# Designing an antibody Fv against GDP-mannose pyrophosphatase

The target, a bacterial GDP-mannose pyrophosphatase: MSDCRVFQVRRDWSVNPLTNLEHDFYCIEAPDWINIIPLTANEEVVMIEQYRHGIEEVTLEIPGGMVDRNETPKEAAPREMFEETGYRAARIVQLGKTRPNPAIQNNWIHTFLARDVRFESEPVFDGTEQTIVRLVPLAQVPALIANGTITHSLVVVAFHWLSLYKEGLIPVS

The starting antibody Fv: VH: QVQLKQSDAELVKPGASVKISCKASGYTFTRQFIHWVKQKPEQGLDWIGYINPGKGITKYNEKFKDKVTLTADKSSSTASMHLNSLTSEDSAVYFCKRFLAEFYYWGQGTTLTVSS VL: DILMTQSHKFMSTSVGDRVSITCKASQDVSLFLAWYQQKPGRSPKVLIYSAISRATGVPDRFTGSGSGTDFTLTISNVQSEDLTDYFCQQDHRYPYTFGVGTKLELK

This is the structural model for those sequences.
Amino acid sequence: MSDCRVFQVRRDWSVNPLTNLEHDFYCIEAPDWINIIPLTANEEVVMIEQYRHGIEEVTLEIPGGMVDRNETPKEAAPREMFEETGYRAARIVQLGKTRPNPAIQNNWIHTFLARDVRFESEPVFDGTEQTIVRLVPLAQVPALIANGTITHSLVVVAFHWLSLYKEGLIPVS
Amino acid sequence: QVQLKQSDAELVKPGASVKISCKASGYTFTRQFIHWVKQKPEQGLDWIGYINPGKGITKYNEKFKDKVTLTADKSSSTASMHLNSLTSEDSAVYFCKRFLAEFYYWGQGTTLTVSS
Amino acid sequence: DILMTQSHKFMSTSVGDRVSITCKASQDVSLFLAWYQQKPGRSPKVLIYSAISRATGVPDRFTGSGSGTDFTLTISNVQSEDLTDYFCQQDHRYPYTFGVGTKLELK
Repeated sequence: MSDCRVFQVRRDWSVNPLTNLEHDFYCIEAPDWINIIPLTANEEVVMIEQYRHGIEEVTLEIPGGMVDRNETPKEAAPREMFEETGYRAARIVQLGKTRPNPAIQNNWIHTFLARDVRFESEPVFDGTEQTIVRLVPLAQVPALIANGTITHSLVVVAFHWLSLYKEGLIPVS
Repeated sequence: QVQLKQSDAELVKPGASVKISCKASGYTFTRQFIHWVKQKPEQGLDWIGYINPGKGITKYNEKFKDKVTLTADKSSSTASMHLNSLTSEDSAVYFCKRFLAEFYYWGQGTTLTVSS
Repeated sequence: DILMTQSHKFMSTSVGDRVSITCKASQDVSLFLAWYQQKPGRSPKVLIYSAISRATGVPDRFTGSGSGTDFTLTISNVQSEDLTDYFCQQDHRYPYTFGVGTKLELK
């Protein structure tokens, strides 16, 4: 078992129900995550560029983060959006949730939409991470996915949720 | 359960200073702004400003910037408002609040009376 | 500063009536408008956020409408506990500003 500050690794000894064989498995125990699509009144997505140590590259993403212990996903989404971009919405809509990686992780990611977002204040960086806010017309996002500018799978999934929502396929909460 | 518990009512003399506190519980104190509001009868409510407790960053309504100082103590999860050079115009009920998106939480209010 | 005007400081009504309280902003505030109820000696209670969305636990007799500069809080089937103060707040631009309030009284 390793504690890496934001997740834990545990070893399980269990029976595979499809084969009836015993195996040990390693599982990442992590809090639930959120991401949020912030849309301006002009149909622009408030996106962020950030450096990702795992691939040593700058990526184009939407705001997101972990749900705190004393917080619901619906509370976490506008908080992370505000912390990372300085944008607020008066309300948000939950689009859905998915498993980030069920082969090895036990958490959910919850995806939200914030409409008519408004810039309120500059985010403050502590010098260890720096993000840059980019306004991207929503109409351009499919092309940015197709040409490999947007590579984060959970960001791609979030825009699929938005497509389902626009088709009237998601009950609003 | 998110709660904001404010300090007790104060009776003070003109010219003095006072501290009104707001103790937060039920959430991560450093990750939400605390806003302050003044309420006088007949004059309604005025937004005083906010503090970001995690970074110590403040913003003030211009009409209060020389009257009020906002602080936060991370170890006690307590935001405080300091009012200086008190006059009868400072007699009011003061609220702390936390809000973002649809989530609104208010303290119970602290009555300040400035009287000679 | 954005001035929030509630044209009536007092409104008289009877239990069971329908009443509408108005709030006008001096500049466009989009949907960044909340309606509060406040009983004497109590802190404000949010009824409506985002101009039209009812807060959790608020009875469906309270509805909000409007956007931009003109906003309305409507109370259908007024109850005796509704005879108190109501005010709007914009949170679109600093400094955030409030209406002076409308007191709903028994006719």

The site comprised a helical stretch from Lys74 to Glu83, the loop residues on either side (Asp68 to Glu71 and Arg88 to Ile92), and parts of a loop from Asp116 to Asp126. Antibody residues are marked HC (heavy chain) or LC (light chain), and unmarked residues are the target's. Numbering is sequential along each chain. All structures and binding effects described here were predicted by computer, not measured in a laboratory.

Each mutant was built on, and compared with, the best design so far, called the parent.

## The first and second CDR loops

Proline in place of HC Thr28, in CDR-H1, brought a large predicted loss. The threonine had hydrogen-bonded to Asp68, and the mutant could not be placed reliably on the target. Proline restricts the backbone and may have distorted the loop.

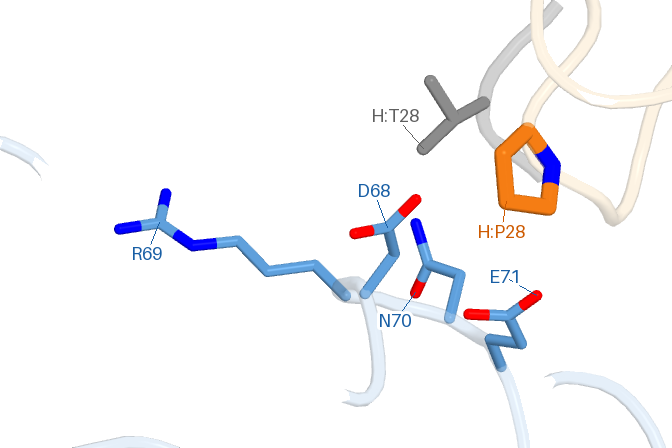
Proline (orange) in place of HC Thr28 (gray), with target residues Asp68 to Glu71 in blue. Only one of the repeated predictions is pictured each time, with dashes for its possible hydrogen bonds; the description keeps to bonds found in a majority of the models.

With threonine in place of LC Tyr49 and proline in place of LC Ser50, the design ranked far lower. The framework tyrosine had only grazed Ala90, while the CDR-L2 serine had rested against Ala90 and Arg91. No dependable model of the complex emerged, and neither swap could be blamed alone.

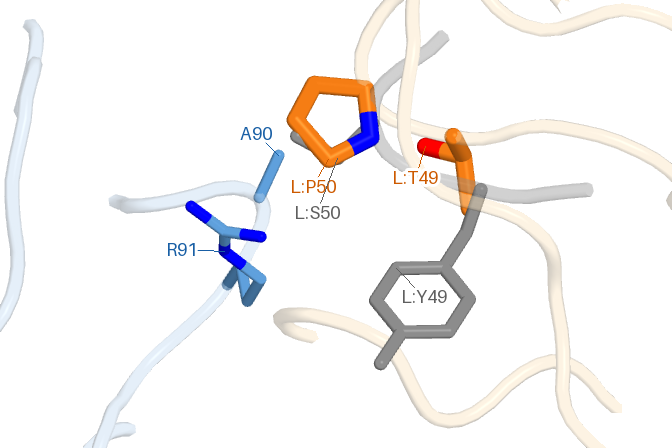
Threonine and proline in place of LC Tyr49 and LC Ser50, near Ala90 and Arg91.

Tyrosine in place of HC Gln32, together with valine in place of HC Phe33, came out ahead in the prediction. In CDR-H1, the glutamine had scarcely reached Glu71 and Arg79. The tyrosine lay against both and hydrogen-bonded to Glu71 and the Glu75 backbone. Its ring and hydroxyl plausibly outweighed two lost contacts, the phenylalanine's with Phe82 and HC Thr28's with Asp68, although the swaps were not tested separately. This mutant became the parent.

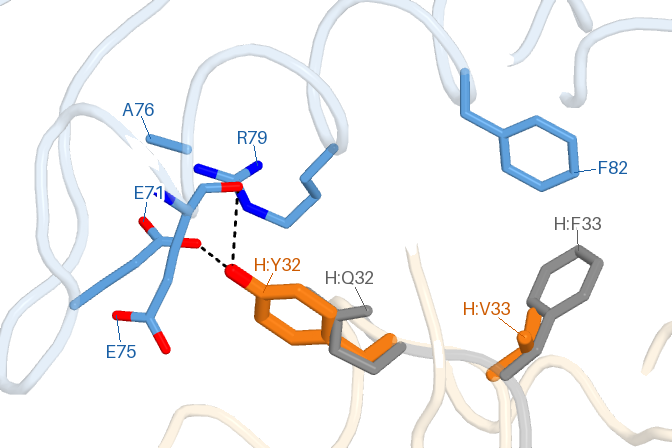
Tyrosine and valine in place of HC Gln32 and HC Phe33, near Glu71, Glu75, Arg79 and Phe82.

Arginine in place of HC Tyr50, in CDR-H2, gave a predicted gain and was kept. The tyrosine had merely brushed Ser121, whereas the longer, more flexible arginine hydrogen-bonded to it. Light-chain contacts also shifted toward Ala90, so the benefit may not have been purely local.

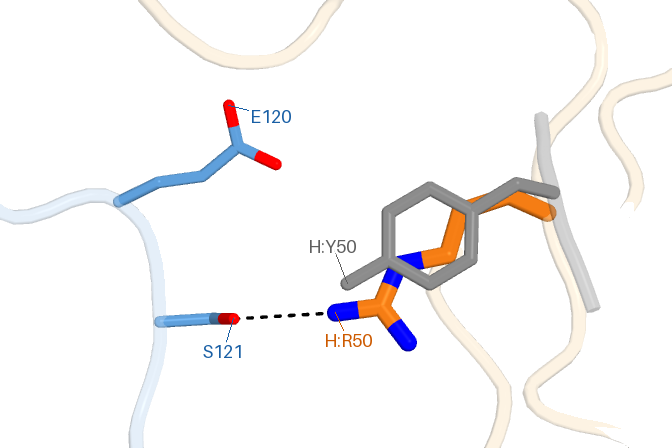
Arginine in place of HC Tyr50, near Glu120 and Ser121.

## The light-chain face and the interface rim

A mutant with isoleucine in place of LC Leu31 and tryptophan in place of LC Tyr94 was expected to be a weaker binder. The isoleucine preserved the CDR-L1 contact with Ala90. In CDR-L3, however, tryptophan lost the packing and hydrogen bond that tyrosine had made with Glu120, making it the likelier cause.

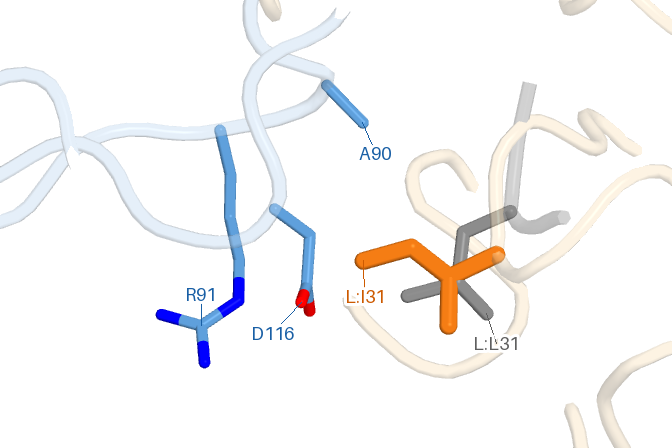
Isoleucine in place of LC Leu31, near Ala90, Arg91 and Asp116.

Aspartate in place of LC Phe32 ranked far lower. This CDR-L1 ring had bridged two target loops, touching Arg88, Ala89, Ala90 and Arg118, and without it the binding geometry became uncertain. Despite the nearby arginines, a small carboxylate apparently could not replace a broad nonpolar surface.

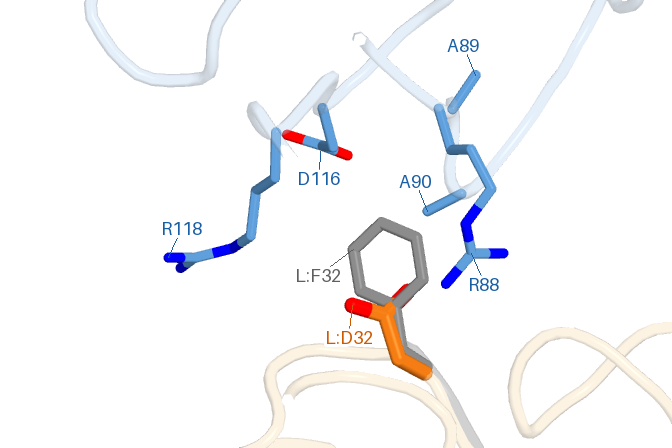
Aspartate in place of LC Phe32, overlaid on the parent's pose near Arg88, Ala90 and Arg118.

Threonine in place of HC Tyr27 and alanine in place of LC Ser30 together produced a large predicted loss. The CDR-H1 position only skimmed Asn70 before and after, and the CDR-L1 position made no lasting contact. Some light-chain contacts shifted from Ala90 toward Arg91, but this hardly explained so large an effect.

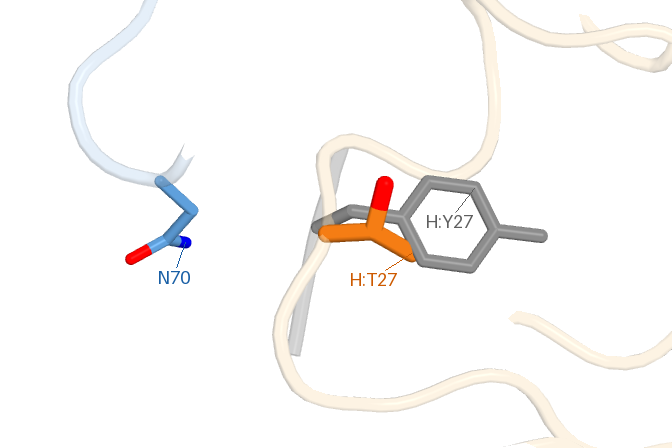
Threonine in place of HC Tyr27, near Asn70.

Lysine in place of LC Tyr94 came out behind in the prediction. It formed a salt bridge with Glu120 and a hydrogen bond to its backbone, but the tyrosine's packing was gone. Charged groups must shed water to pair, so the new bridge may have been worth less than a well-seated ring and hydroxyl.

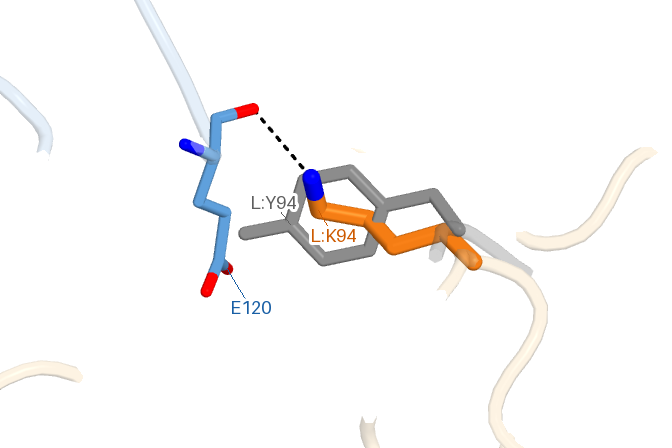
Lysine in place of LC Tyr94, near Glu120.

## The helix and the loops beside it

With isoleucine in place of HC Phe103, the mutant ranked far lower. The CDR-H3 phenylalanine had covered both Lys74 and Glu75, while isoleucine reached only Glu75. A flat ring probably suited the lysine's long hydrocarbon stem better than a shorter, branched side chain did.

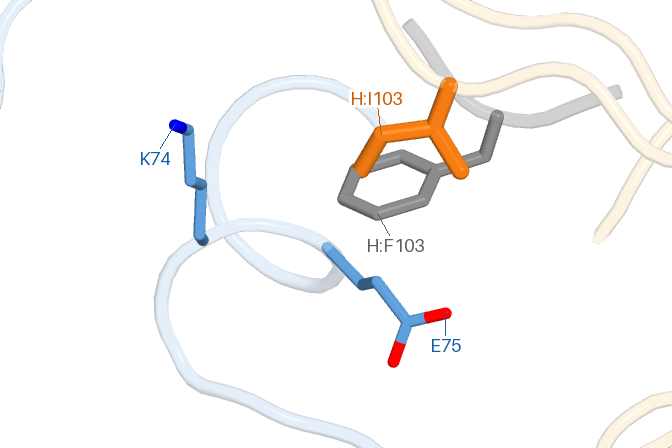
Isoleucine in place of HC Phe103, near Lys74 and Glu75.

Tyrosine in place of HC Arg31, combined with alanine in place of LC Phe32, was expected to make a much weaker binder. The CDR-H1 arginine, though close to the like-charged Arg79, had formed salt bridges with Asp68, Glu80 and Glu83. The mutant lacked both that charge and the light chain's bridging ring, and found no convincing orientation. Either loss could have mattered.

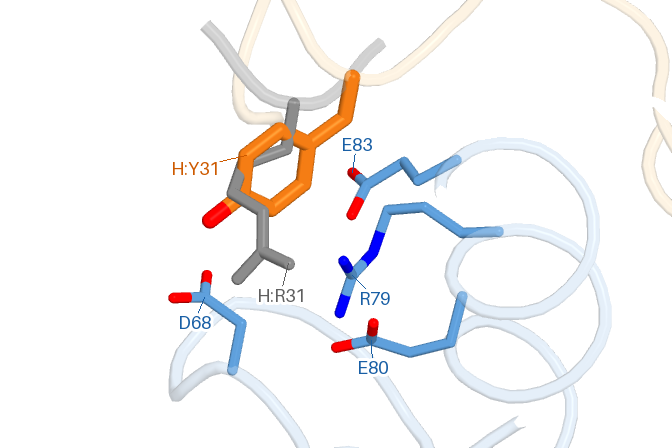
Tyrosine in place of HC Arg31, near Asp68, Arg79, Glu80 and Glu83.

Asparagine in place of LC Leu31 and tyrosine in place of LC His92 yielded a predicted gain, and both were carried forward. Like the parent's histidine, the CDR-L3 tyrosine leaned on Arg118, but its backbone also hydrogen-bonded to that residue. The asparagine touched Ala90 more lightly than leucine had. Elsewhere, LC Tyr49 and LC Ser50 settled against Arg91, and HC Glu102 exchanged packing against Lys74 for a hydrogen bond to the Ile92 backbone. The gain may have reflected this wider adjustment and could not be assigned to either swap.

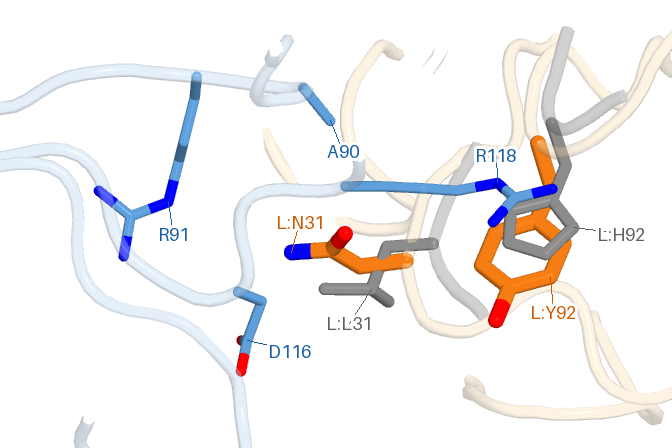
Asparagine and tyrosine in place of LC Leu31 and LC His92, near Ala90, Asp116 and Arg118.

Proline in place of HC Leu100, with asparagine in place of LC Tyr92, fell far behind in the prediction. The CDR-H3 leucine had nestled among Pro78, Arg79, Phe82 and Arg88, and the tyrosine had lain against Arg118. No reliable complex was obtained, perhaps because both swaps removed packing surface and proline also constrained the loop.

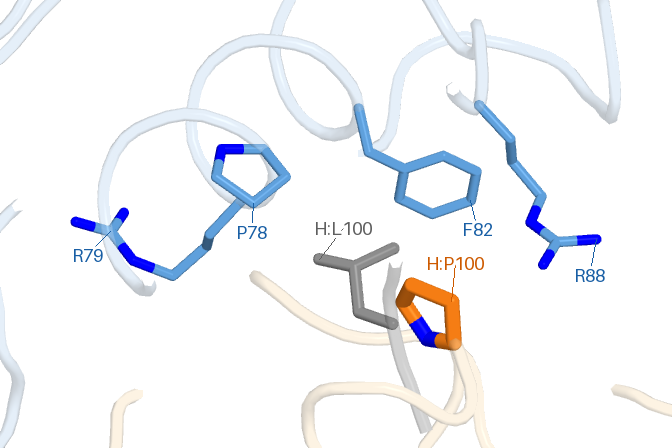
Proline in place of HC Leu100, near Pro78, Arg79, Phe82 and Arg88.

## Around Arg88 and Ala90

Leucine in place of HC Tyr32 and tryptophan in place of LC Phe32 led to a large predicted loss. Tryptophan touched the same residues as phenylalanine, although its bulk may have shifted the fit. Leucine kept Arg79 but lost Glu71, and the salt bridge from HC Arg98 to Glu75 also disappeared.

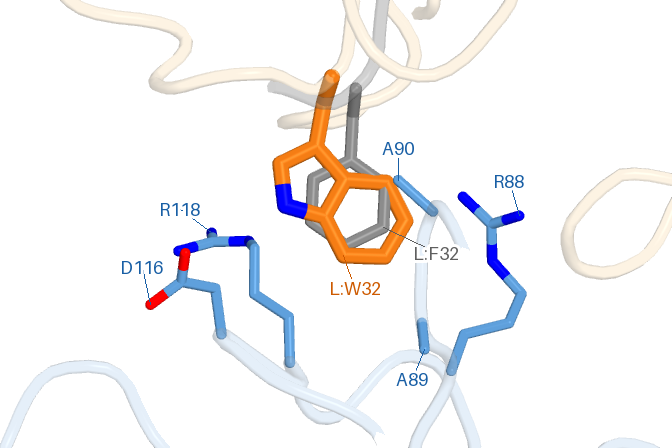
Tryptophan in place of LC Phe32, near Arg88, Ala90 and Arg118.

The mutant with tyrosine in place of LC Ser50 and threonine in place of LC Tyr96 ranked far lower. The new tyrosine added a hydrogen bond to Asp116. In CDR-L3, however, the short threonine lost the old tyrosine's hydrogen bonds to Arg88 and Glu120, and LC Phe32 no longer lay against Arg88. These losses probably outweighed the added bond.

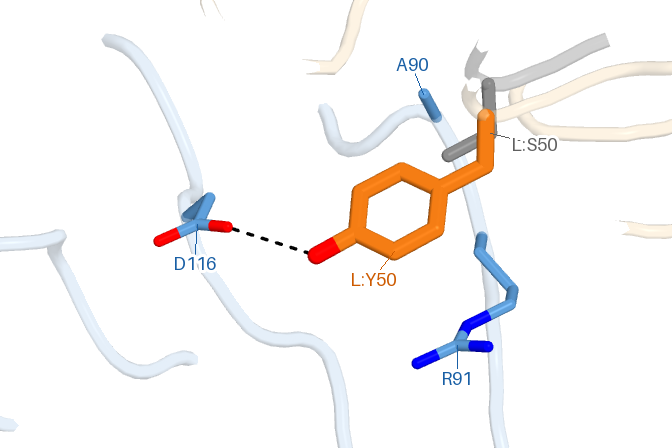
Tyrosine in place of LC Ser50, near Ala90, Arg91 and Asp116.

With histidine in place of HC Tyr32 and leucine in place of LC Phe32, the design was expected to be a much weaker binder. Histidine retained Arg79 but not Glu71, while leucine kept Ala90 and Arg118 but lost Arg88 and Ala89. HC Arg98 again parted from Glu75. Both replacements seemed too short, though their effects could not be separated.

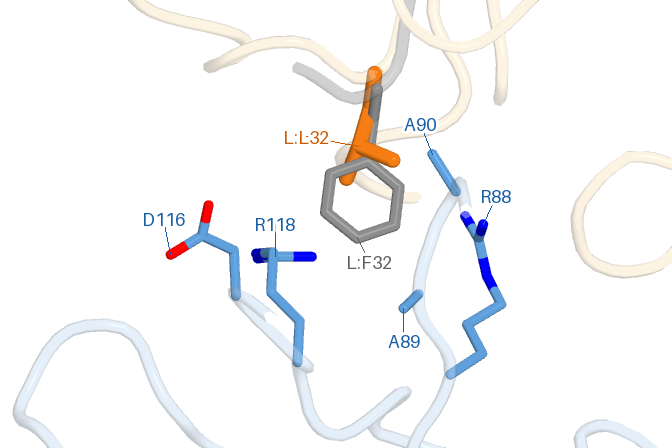
Leucine in place of LC Phe32, near Arg88, Ala89, Ala90 and Arg118.

Phenylalanine in place of HC Leu100 and alanine in place of LC Ser53 came out far behind in the prediction. The ring kept the leucine's helix contacts but missed Arg88, and heavy-chain contacts with Asp68 and Asp126 lapsed. The CDR-L2 position only grazed Arg91 either way, so a poor fit of the larger ring was the likelier explanation.

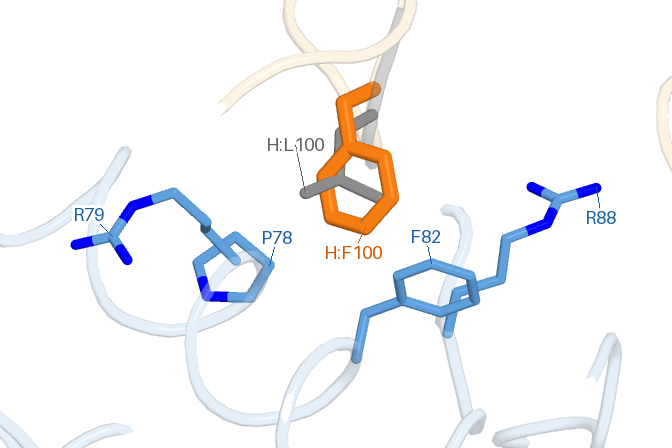
Phenylalanine in place of HC Leu100, near Pro78, Arg79, Phe82 and Arg88.

## The whole interface

The best design carried HC Tyr32, HC Val33, HC Arg50, LC Asn31 and LC Tyr92, and ranked far higher than the starting Fv.

Its sequence: VH: QVQLKQSDAELVKPGASVKISCKASGYTFTRYVIHWVKQKPEQGLDWIGRINPGKGITKYNEKFKDKVTLTADKSSSTASMHLNSLTSEDSAVYFCKRFLAEFYYWGQGTTLTVSS VL: DILMTQSHKFMSTSVGDRVSITCKASQDVSNFLAWYQQKPGRSPKVLIYSAISRATGVPDRFTGSGSGTDFTLTISNVQSEDLTDYFCQQDYRYPYTFGVGTKLELK

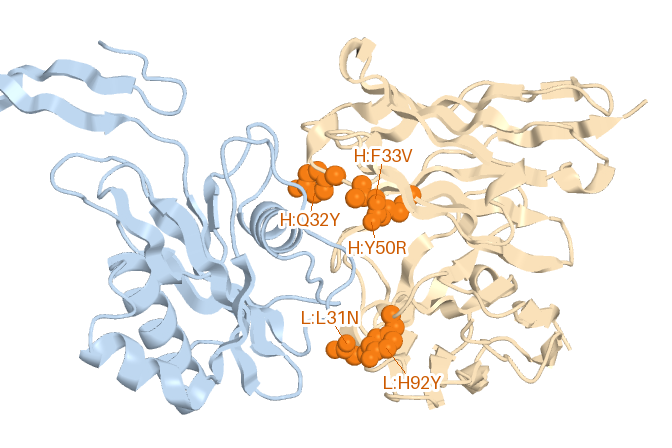
The final complex, with the target pale blue, the binder pale orange and the changed side chains as orange spheres.

Along the helix and its preceding loop, the predictions favored designs with a positive charge at HC 31 facing Asp68, Glu80 and Glu83, and a tyrosine at HC 32 reaching Glu71. They also favored leucine at HC 100, between the helix and Arg88, and an aromatic ring at HC 103 over Lys74 and Glu75, which paired with HC Glu102 and HC Arg98 respectively.

Across the other loops, the favored design had phenylalanine at LC 32 spanning Arg88 and Arg118, aspartate at LC 91 paired with Arg88, and tyrosines at LC 92, LC 94 and LC 96, the first against Arg118 and the others hydrogen-bonded to Glu120.

The predictions argued against proline in the contacting loops, against shrinking these rings or trading them for complementary charges, and against extra bulk where a side chain already fitted, although several of these lessons rested on paired swaps. Highly charged as it was, this site appeared to reward close packing against its charged side chains as well as pairing with them.